# Minibinder mutations against Limosilactobacillus glycerol dehydrogenase

The target is glycerol dehydrogenase from Limosilactobacillus.

Target sequence: MAAHTFYNAYVKVIGPQRFTHGEIVALGNLFQVTLENDTALINEIRAYYHRVGLPLSLADLGVTQAEQLNSLAEYMAKPDNVRMQSIFPNITATTIRKTLAKLI

Starting binder sequence: SSEKAFEVLVEFFKEEFDFLVDVIEKKGIKSKVFDELVDHFEEMVEKNLWGDKKARKKLRKLAEELAEEENEADAEVLYSSVLLFEAQAKR

Predicted structure:
């Protein structure tokens, strides 16, 4: 699951801030379904997160600057990130950055 | 996708599930639903039931019940992680 890759990148690049593990992983799951472009599942997860108060955006996690998105995307795209590459072969920082931009 | 891709998906899901369960346990949550969820997950590991639609549906139902019972972010995200797994397993 790419959500763990997002969690690791957020903690390393941004720092956990005041957010819990679950709040960060929640956006990681939303990132993955957005990358997969599963519109029905995106809508279901977003409705659920809204109902229970989980983050719906990178801004909800305190990520507001393009520089932060770029750093997250580059960390997640590292070639030695076996988890990300196993699920999404040939994924690039550009594709990850575009996906993250959809979550602002 | 291929059987190899599914095996990778299962291994990563097991890691995420285990991590979330550990976090939930450390918060001191005492729940019959949580115990049933963990027992069912362990049965799926032991009997390799990841391709079994009935087993996956039960996992989702228990995760949903836990998330409804516990207004807690890790329990709530555990449910969305199960939703992602189920959607990917159907492929």
């Amino acid at each position: 699951m790419a959500a763990h890759t997002f969690y690791n990148a957020y903690v390393k690049v941004i720092g956990p801030q005041r957010f819990t593990h679950g709040e960060i992983v929640a956006l990681g799951n939303l990132f993955q379904v957005t990358l997969e472009n599963d519109t029905a599942l995106i809508n279901e997860i977003r409705a659920y997160y809204h109902r229970v108060g989980l983050p719906l955006s990178l801004a909800d996690l305190g990520v507001t600057q393009a520089e932060q998105l770029n750093s997250l995307a580059e960390y997640m795209a590292k070639p030695d990130n076996v988890r990300m590459q196993s699920i999404f072969p040939n994924i690039t920082a550009t594709t990850i950055r575009k996906t993250l931009a959809k979550l602002i | 996708s291929s059987e190899k891709a599914f095996e990778v998906l299962v291994e990563f899901f097991k890691e995420e599930f285990d991590f979330l369960v550990d976090v939930i346990e450390k918060k001191g949550i005492k729940s019959k639903v949580f115990d049933e969820l963990v027992d069912h997950f362990e049965e799926m590991v032991e009997k390799n039931l990841w391709g079994d639609k009935k087993a996956r549906k039960k996992l989702r139902k228990l995760a949903e019940e836990l998330a409804e019972e516990e207004n807690e972010a890790d329990a709530e995200v555990l449910y969305s992680s199960v939703l992602l797994f189920e959607a990917q397993a159907k492929r």

All structures and effects here are computed, and none has been confirmed by experiment.

## Leu83Gln

Engineered into the starting binder, Leu83Gln is predicted to loosen binding sharply. Leu83, on binder helix 4, only grazes the target's Leu41 and Glu44, yet the mutant has no reliable docked structure. That light contact does not explain so large a loss.

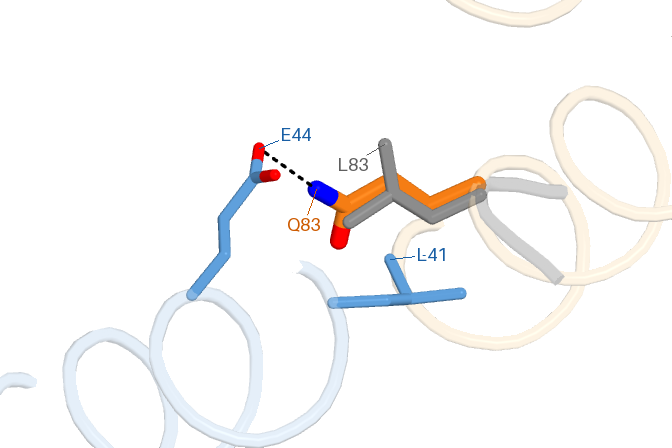
Leu83Gln near Leu41 and Glu44, with the old side chain gray, the new one orange and target residues blue. Throughout, dashed lines are the polar contacts of just the one model drawn; only those that persist from model to model count as bonds in the text.

## Ala67Leu + Ser81Leu

This variant is thought to leave the binder far less able to bind. Ala67, on helix 3, brushes the target's Tyr48, while Ser81, on helix 4, hydrogen-bonds to the target's Asn29. The mutant cannot be placed with confidence. Leucine adds bulk at both sites and removes the serine hydroxyl, so either mutation could be responsible.

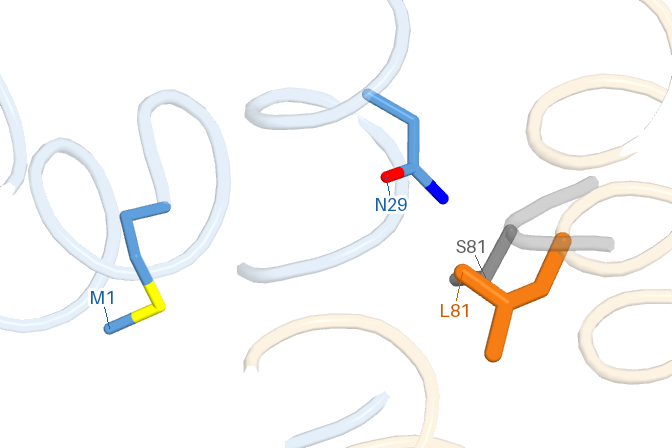
Ser81Leu with target Met1 and Asn29.

## Val77Asn

The sequence containing Val77Asn is expected to bind much more loosely. Val77, on helix 4, rests against the target's Val25 and Ala26, and with asparagine no dependable binding mode emerges. A polar amide probably suits this nonpolar patch poorly.

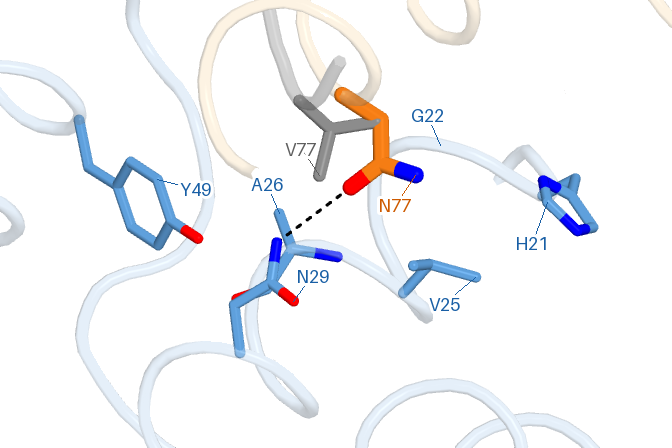
Val77Asn among target residues including Val25, Ala26 and Asn29.

## Phe19Ile

With Phe19Ile, the binder is modelled as binding more tightly. On helix 1, Phe19 lies against the target's His21. Isoleucine meets the target's His4 instead, and the binder's Val23 takes up His21. Removing the ring may let the helix settle against both histidines. This mutant becomes the running best.

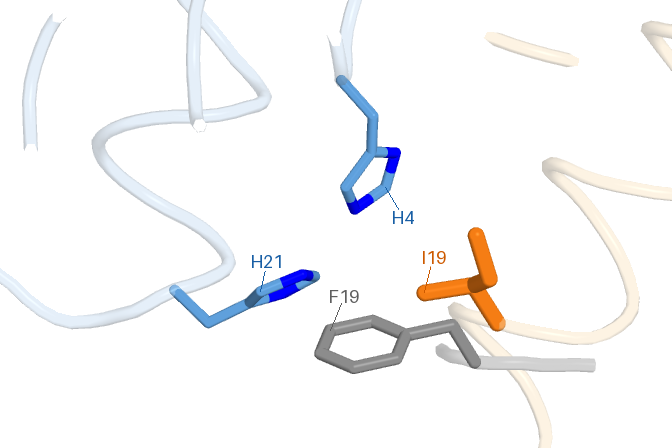
Phe19Ile with target His4 and His21.

## Phe12Ser + Gln88Met

Engineered into the running best, Phe12Ser + Gln88Met tightens predicted binding. Phe12, on helix 1, covers the target's Arg83, Ser86 and Ile87. The smaller serine keeps Ile87, touches the target's Met1 and hydrogen-bonds to its backbone. On helix 4, Met88 replaces a hydrogen bond to the target's Glu36 with packing. The binder's Val8 and Leu84 also reach target Ser86 and Val33, respectively. Neither mutation can be credited alone, and both are carried forward.

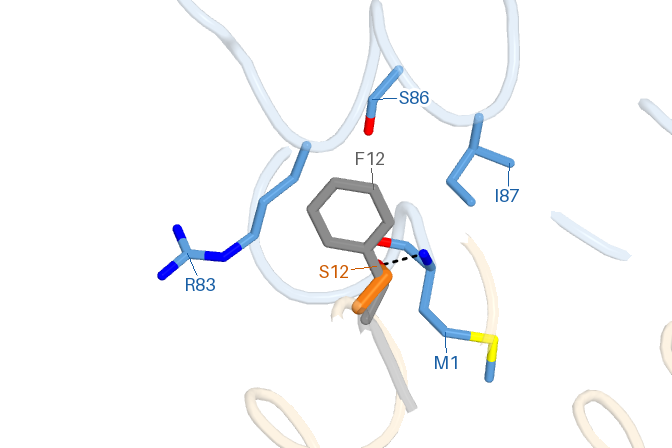
Phe12Ser with target Met1, Arg83, Ser86 and Ile87.

## Ala87Arg

The Ala87Arg variant is thought to bind about as well as the running best. Alanine, on helix 4, scarcely reaches the target's Asp38 and Leu41. Arginine lies against both and forms a salt bridge with Asp38, but the pairing may be too exposed to water to help. It is not kept.

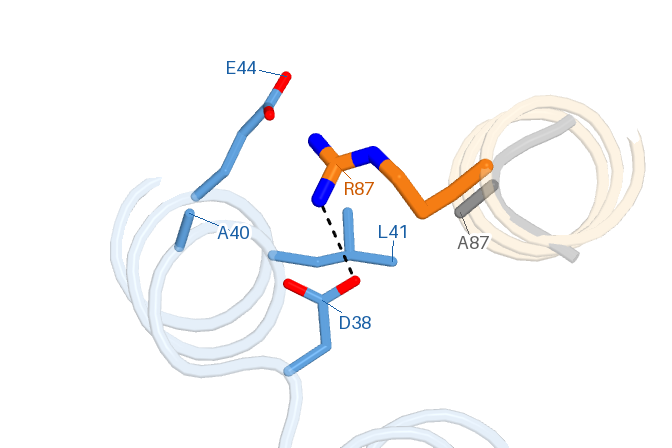
Ala87Arg near target Asp38 and Leu41.

## Glu15Thr

The sequence containing Glu15Thr has essentially unchanged predicted affinity. Glu15, on helix 1, forms a salt bridge with the target's Arg83, whereas threonine merely rests against it. The charge pair appears dispensable, though the running best retains Glu15.

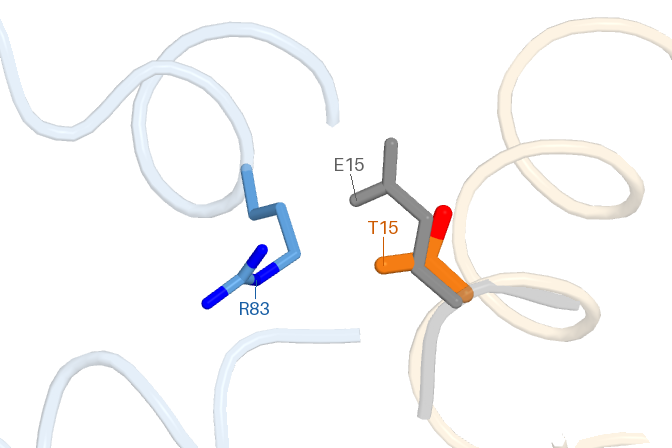
Glu15Thr beside target Arg83.

## Glu16Leu + Val23Ile

With these two helix 1 mutations, the binder is expected to bind far more loosely. Glu16 contacts the target's Met1 and His4 and hydrogen-bonds to the His4 backbone, while Val23 touches the target's His21. The mutant finds no convincing position. Leucine cannot supply that hydrogen bond, a plausible cause that this pair does not isolate.

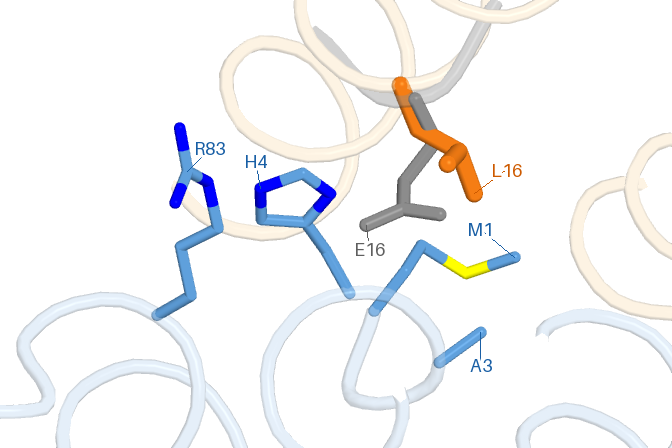
Glu16Leu, laid onto the earlier design's pose, near target Met1 and His4.

## Glu15Arg

Engineered into the running best, Glu15Arg roughly preserves predicted binding. The salt bridge to the target's Arg83 gives way to a glancing contact. Even charge reversal is tolerated, perhaps because the two flexible arginines can avoid each other. Glu15 stays.

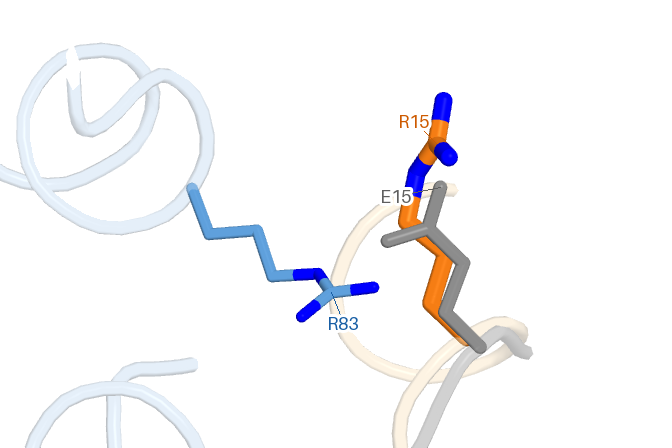
Glu15Arg beside target Arg83.

## Asn71Tyr + Leu84Gln

This variant is thought to leave the binder less able to bind. In a binder loop, Asn71 grazes the target's Val52, and tyrosine finds no lasting partner. On helix 4, Leu84 sits among the target's Met1, Asn29, Gln32 and Val33. Glutamine loses the last two, though it gains Ile45 and a hydrogen bond to the Asn29 backbone. Polarity in this largely nonpolar pocket is the likelier cost, but Tyr71 may contribute. Both are dropped.

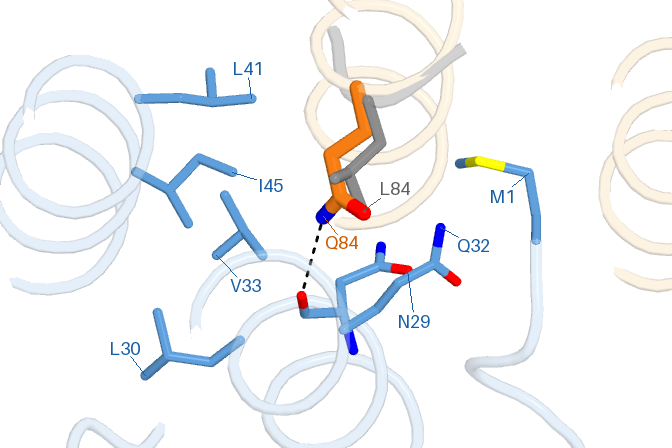
Leu84Gln among target residues including Met1, Asn29, Val33 and Ile45.

## Leu9Ala

The sequence containing Leu9Ala is computed to bind with similar tightness. Leu9, on helix 1, only skims the target's Met1 and Ile87, and alanine makes no persistent contact. The binder's Val8 picks up Ile87, possibly compensating, amid other gains and losses. The mutation is not kept.

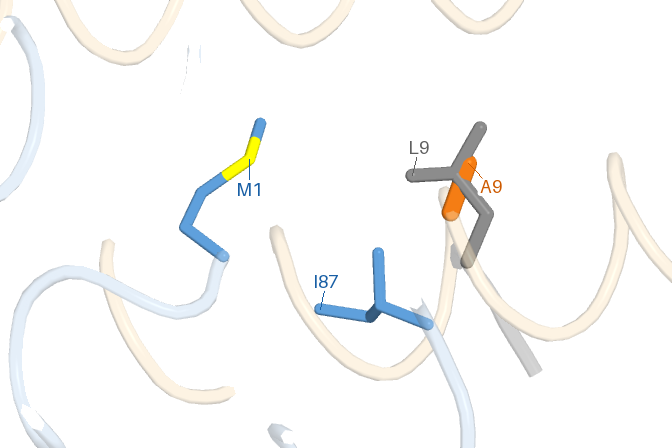
Leu9Ala near target Met1 and Ile87.

## Glu15Asp + Glu16Asp

With both glutamates shortened, the binder is predicted to bind much as before. Asp15 maintains the salt bridge to the target's Arg83. Asp16 still touches the target's Met1 and His4, and hydrogen-bonds to His4 itself rather than its backbone. The shorter acids seem adequate, but the running best is unchanged.

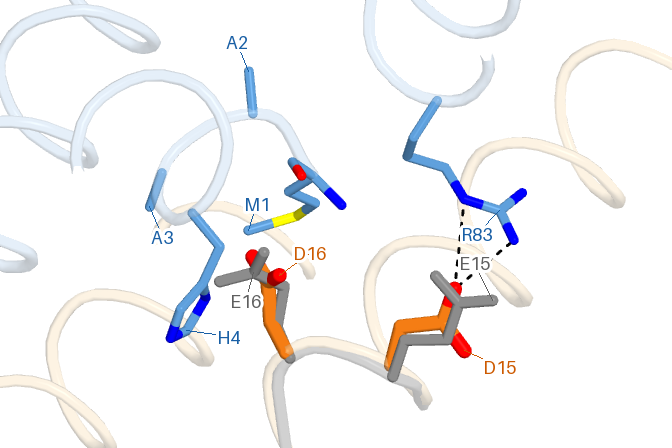
Glu15Asp + Glu16Asp with target residues including Met1, His4 and Arg83.

## Val23Ile + Leu83Tyr

Engineered into the running best, this pair approximately preserves modelled binding. Ile23 touches the target's His21 as valine does. Tyr83 turns faint contacts with the target's Leu41 and Glu44 into packing and hydrogen-bonds to Glu44, while the binder's Met88 loses target Glu36. Neither mutation is kept. Tolerance of Ile23 here points to Glu16Leu as the likelier cause of the earlier loss.

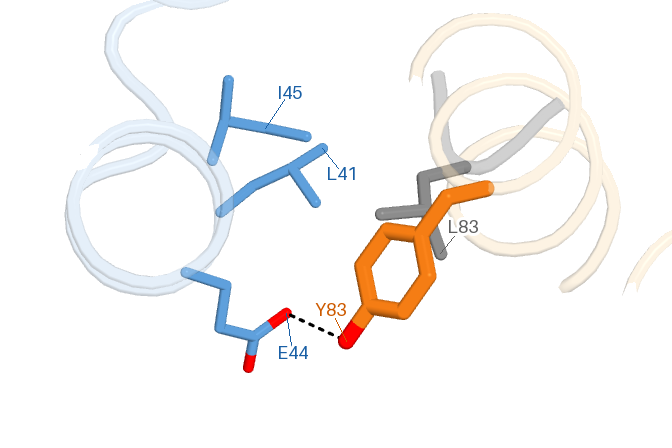
Leu83Tyr with target Leu41, Glu44 and Ile45.

## Val77Ala + Leu84Ile

This variant is thought to leave the binder better able to bind. Ala77 gives up the target's Gly22 but keeps Val25 and Ala26, and its backbone hydrogen-bonds to the target's Asn29. Ile84 exchanges target Gln32 for Ile45 while holding Met1, Asn29 and Val33. The binder's Leu20 and Asp74 gain packing against target Val25 and Gly22, respectively. Both sites stay nonpolar, and helix 4 may seat more closely, although the two contributions cannot be separated. This becomes the running best.

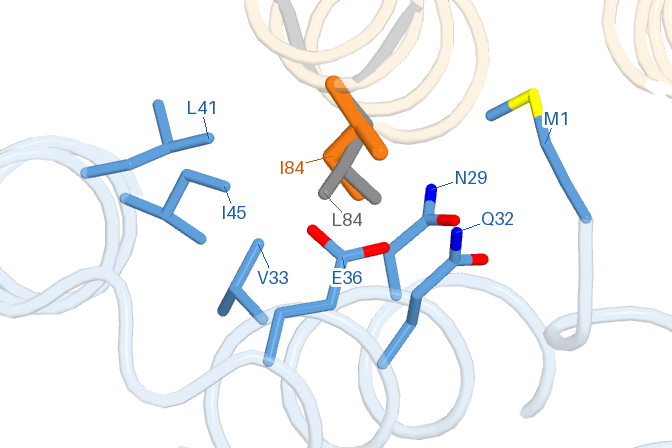
Leu84Ile among target residues including Met1, Asn29, Val33 and Ile45.

## Leu20Tyr + Glu76Gln

The sequence containing this pair is expected to bind about as tightly as the running best. On helix 1, Tyr20 keeps leucine's contact with the target's Val25, reaches His4 and hydrogen-bonds to Asn29. On helix 4, Gln76 lies against the target's Tyr48 and Val52 just as glutamate does. The binder's Ser81 loses its bond to Asn29 and Ala77 loses Val25, which may offset the gains. Neither mutation is kept.

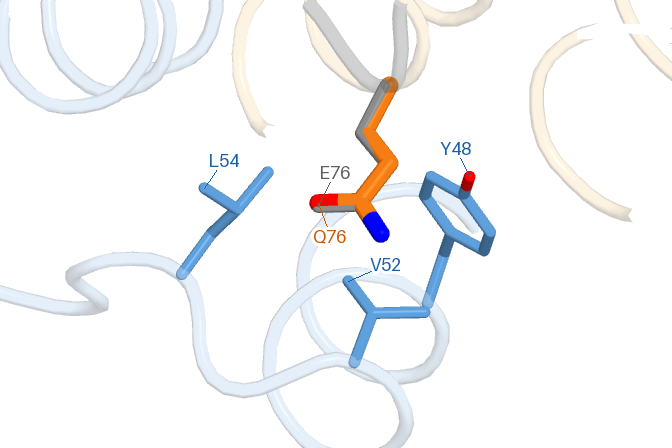
Glu76Gln with target Tyr48, Val52 and Leu54.

## Glu16Asp + Asp52Ser

With Glu16Asp + Asp52Ser, the binder is predicted to bind essentially as before. Asp16 loses the target's Met1 but still touches and hydrogen-bonds to His4, again suggesting that either acid serves. Binder loop position 52 has no stable target contact as aspartate or serine. The running best stands.

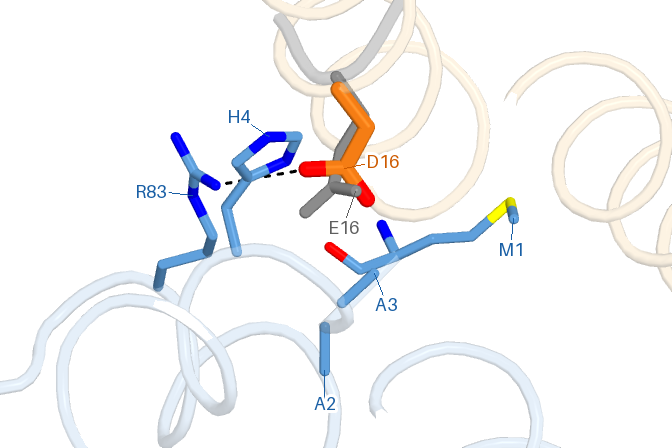
Glu16Asp near target Met1, His4 and Arg83.

## What the target wants from a binder

The best design carries Phe12Ser + Phe19Ile + Val77Ala + Leu84Ile + Gln88Met. It has a confidently modelled interface and is predicted to bind far better than the start.

Final binder sequence: SSEKAFEVLVESFKEEFDILVDVIEKKGIKSKVFDELVDHFEEMVEKNLWGDKKARKKLRKLAEELAEEENEADAEALYSSVLIFEAMAKR

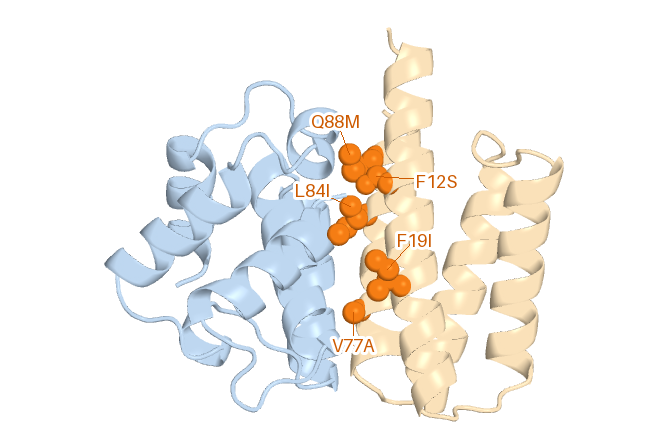
The final complex, with the target pale blue, the binder pale orange and side chains that differ from the start as orange spheres.

On binder helix 4, the predictions favor a small nonpolar residue at 77 against target Val25 and Ala26, and an aliphatic one at 84 against target Met1, Val33 and Ile45. Around them, binder Asp74 hydrogen-bonds to target His21 and Gly22, Ser80 to Asn29 and Tyr49, and Ser81 to Asn29. Of these three, only Ser81 is varied, and never alone. Binder Met88, introduced together with Ser12, rests on target Glu36.

On binder helix 1, the predictions favor isoleucine over phenylalanine at 19, an acid at 16 for target His4, and possibly a small hydrogen-bonding residue at 12 for target Met1. Charge pairs from binder positions 15 and 87 offer little.

The predictions argue against asparagine at binder position 77 and glutamine at 83. On the weaker evidence of paired mutations, they also disfavor glutamine at 84, leucine at 16, and leucines at 67 and 81 together.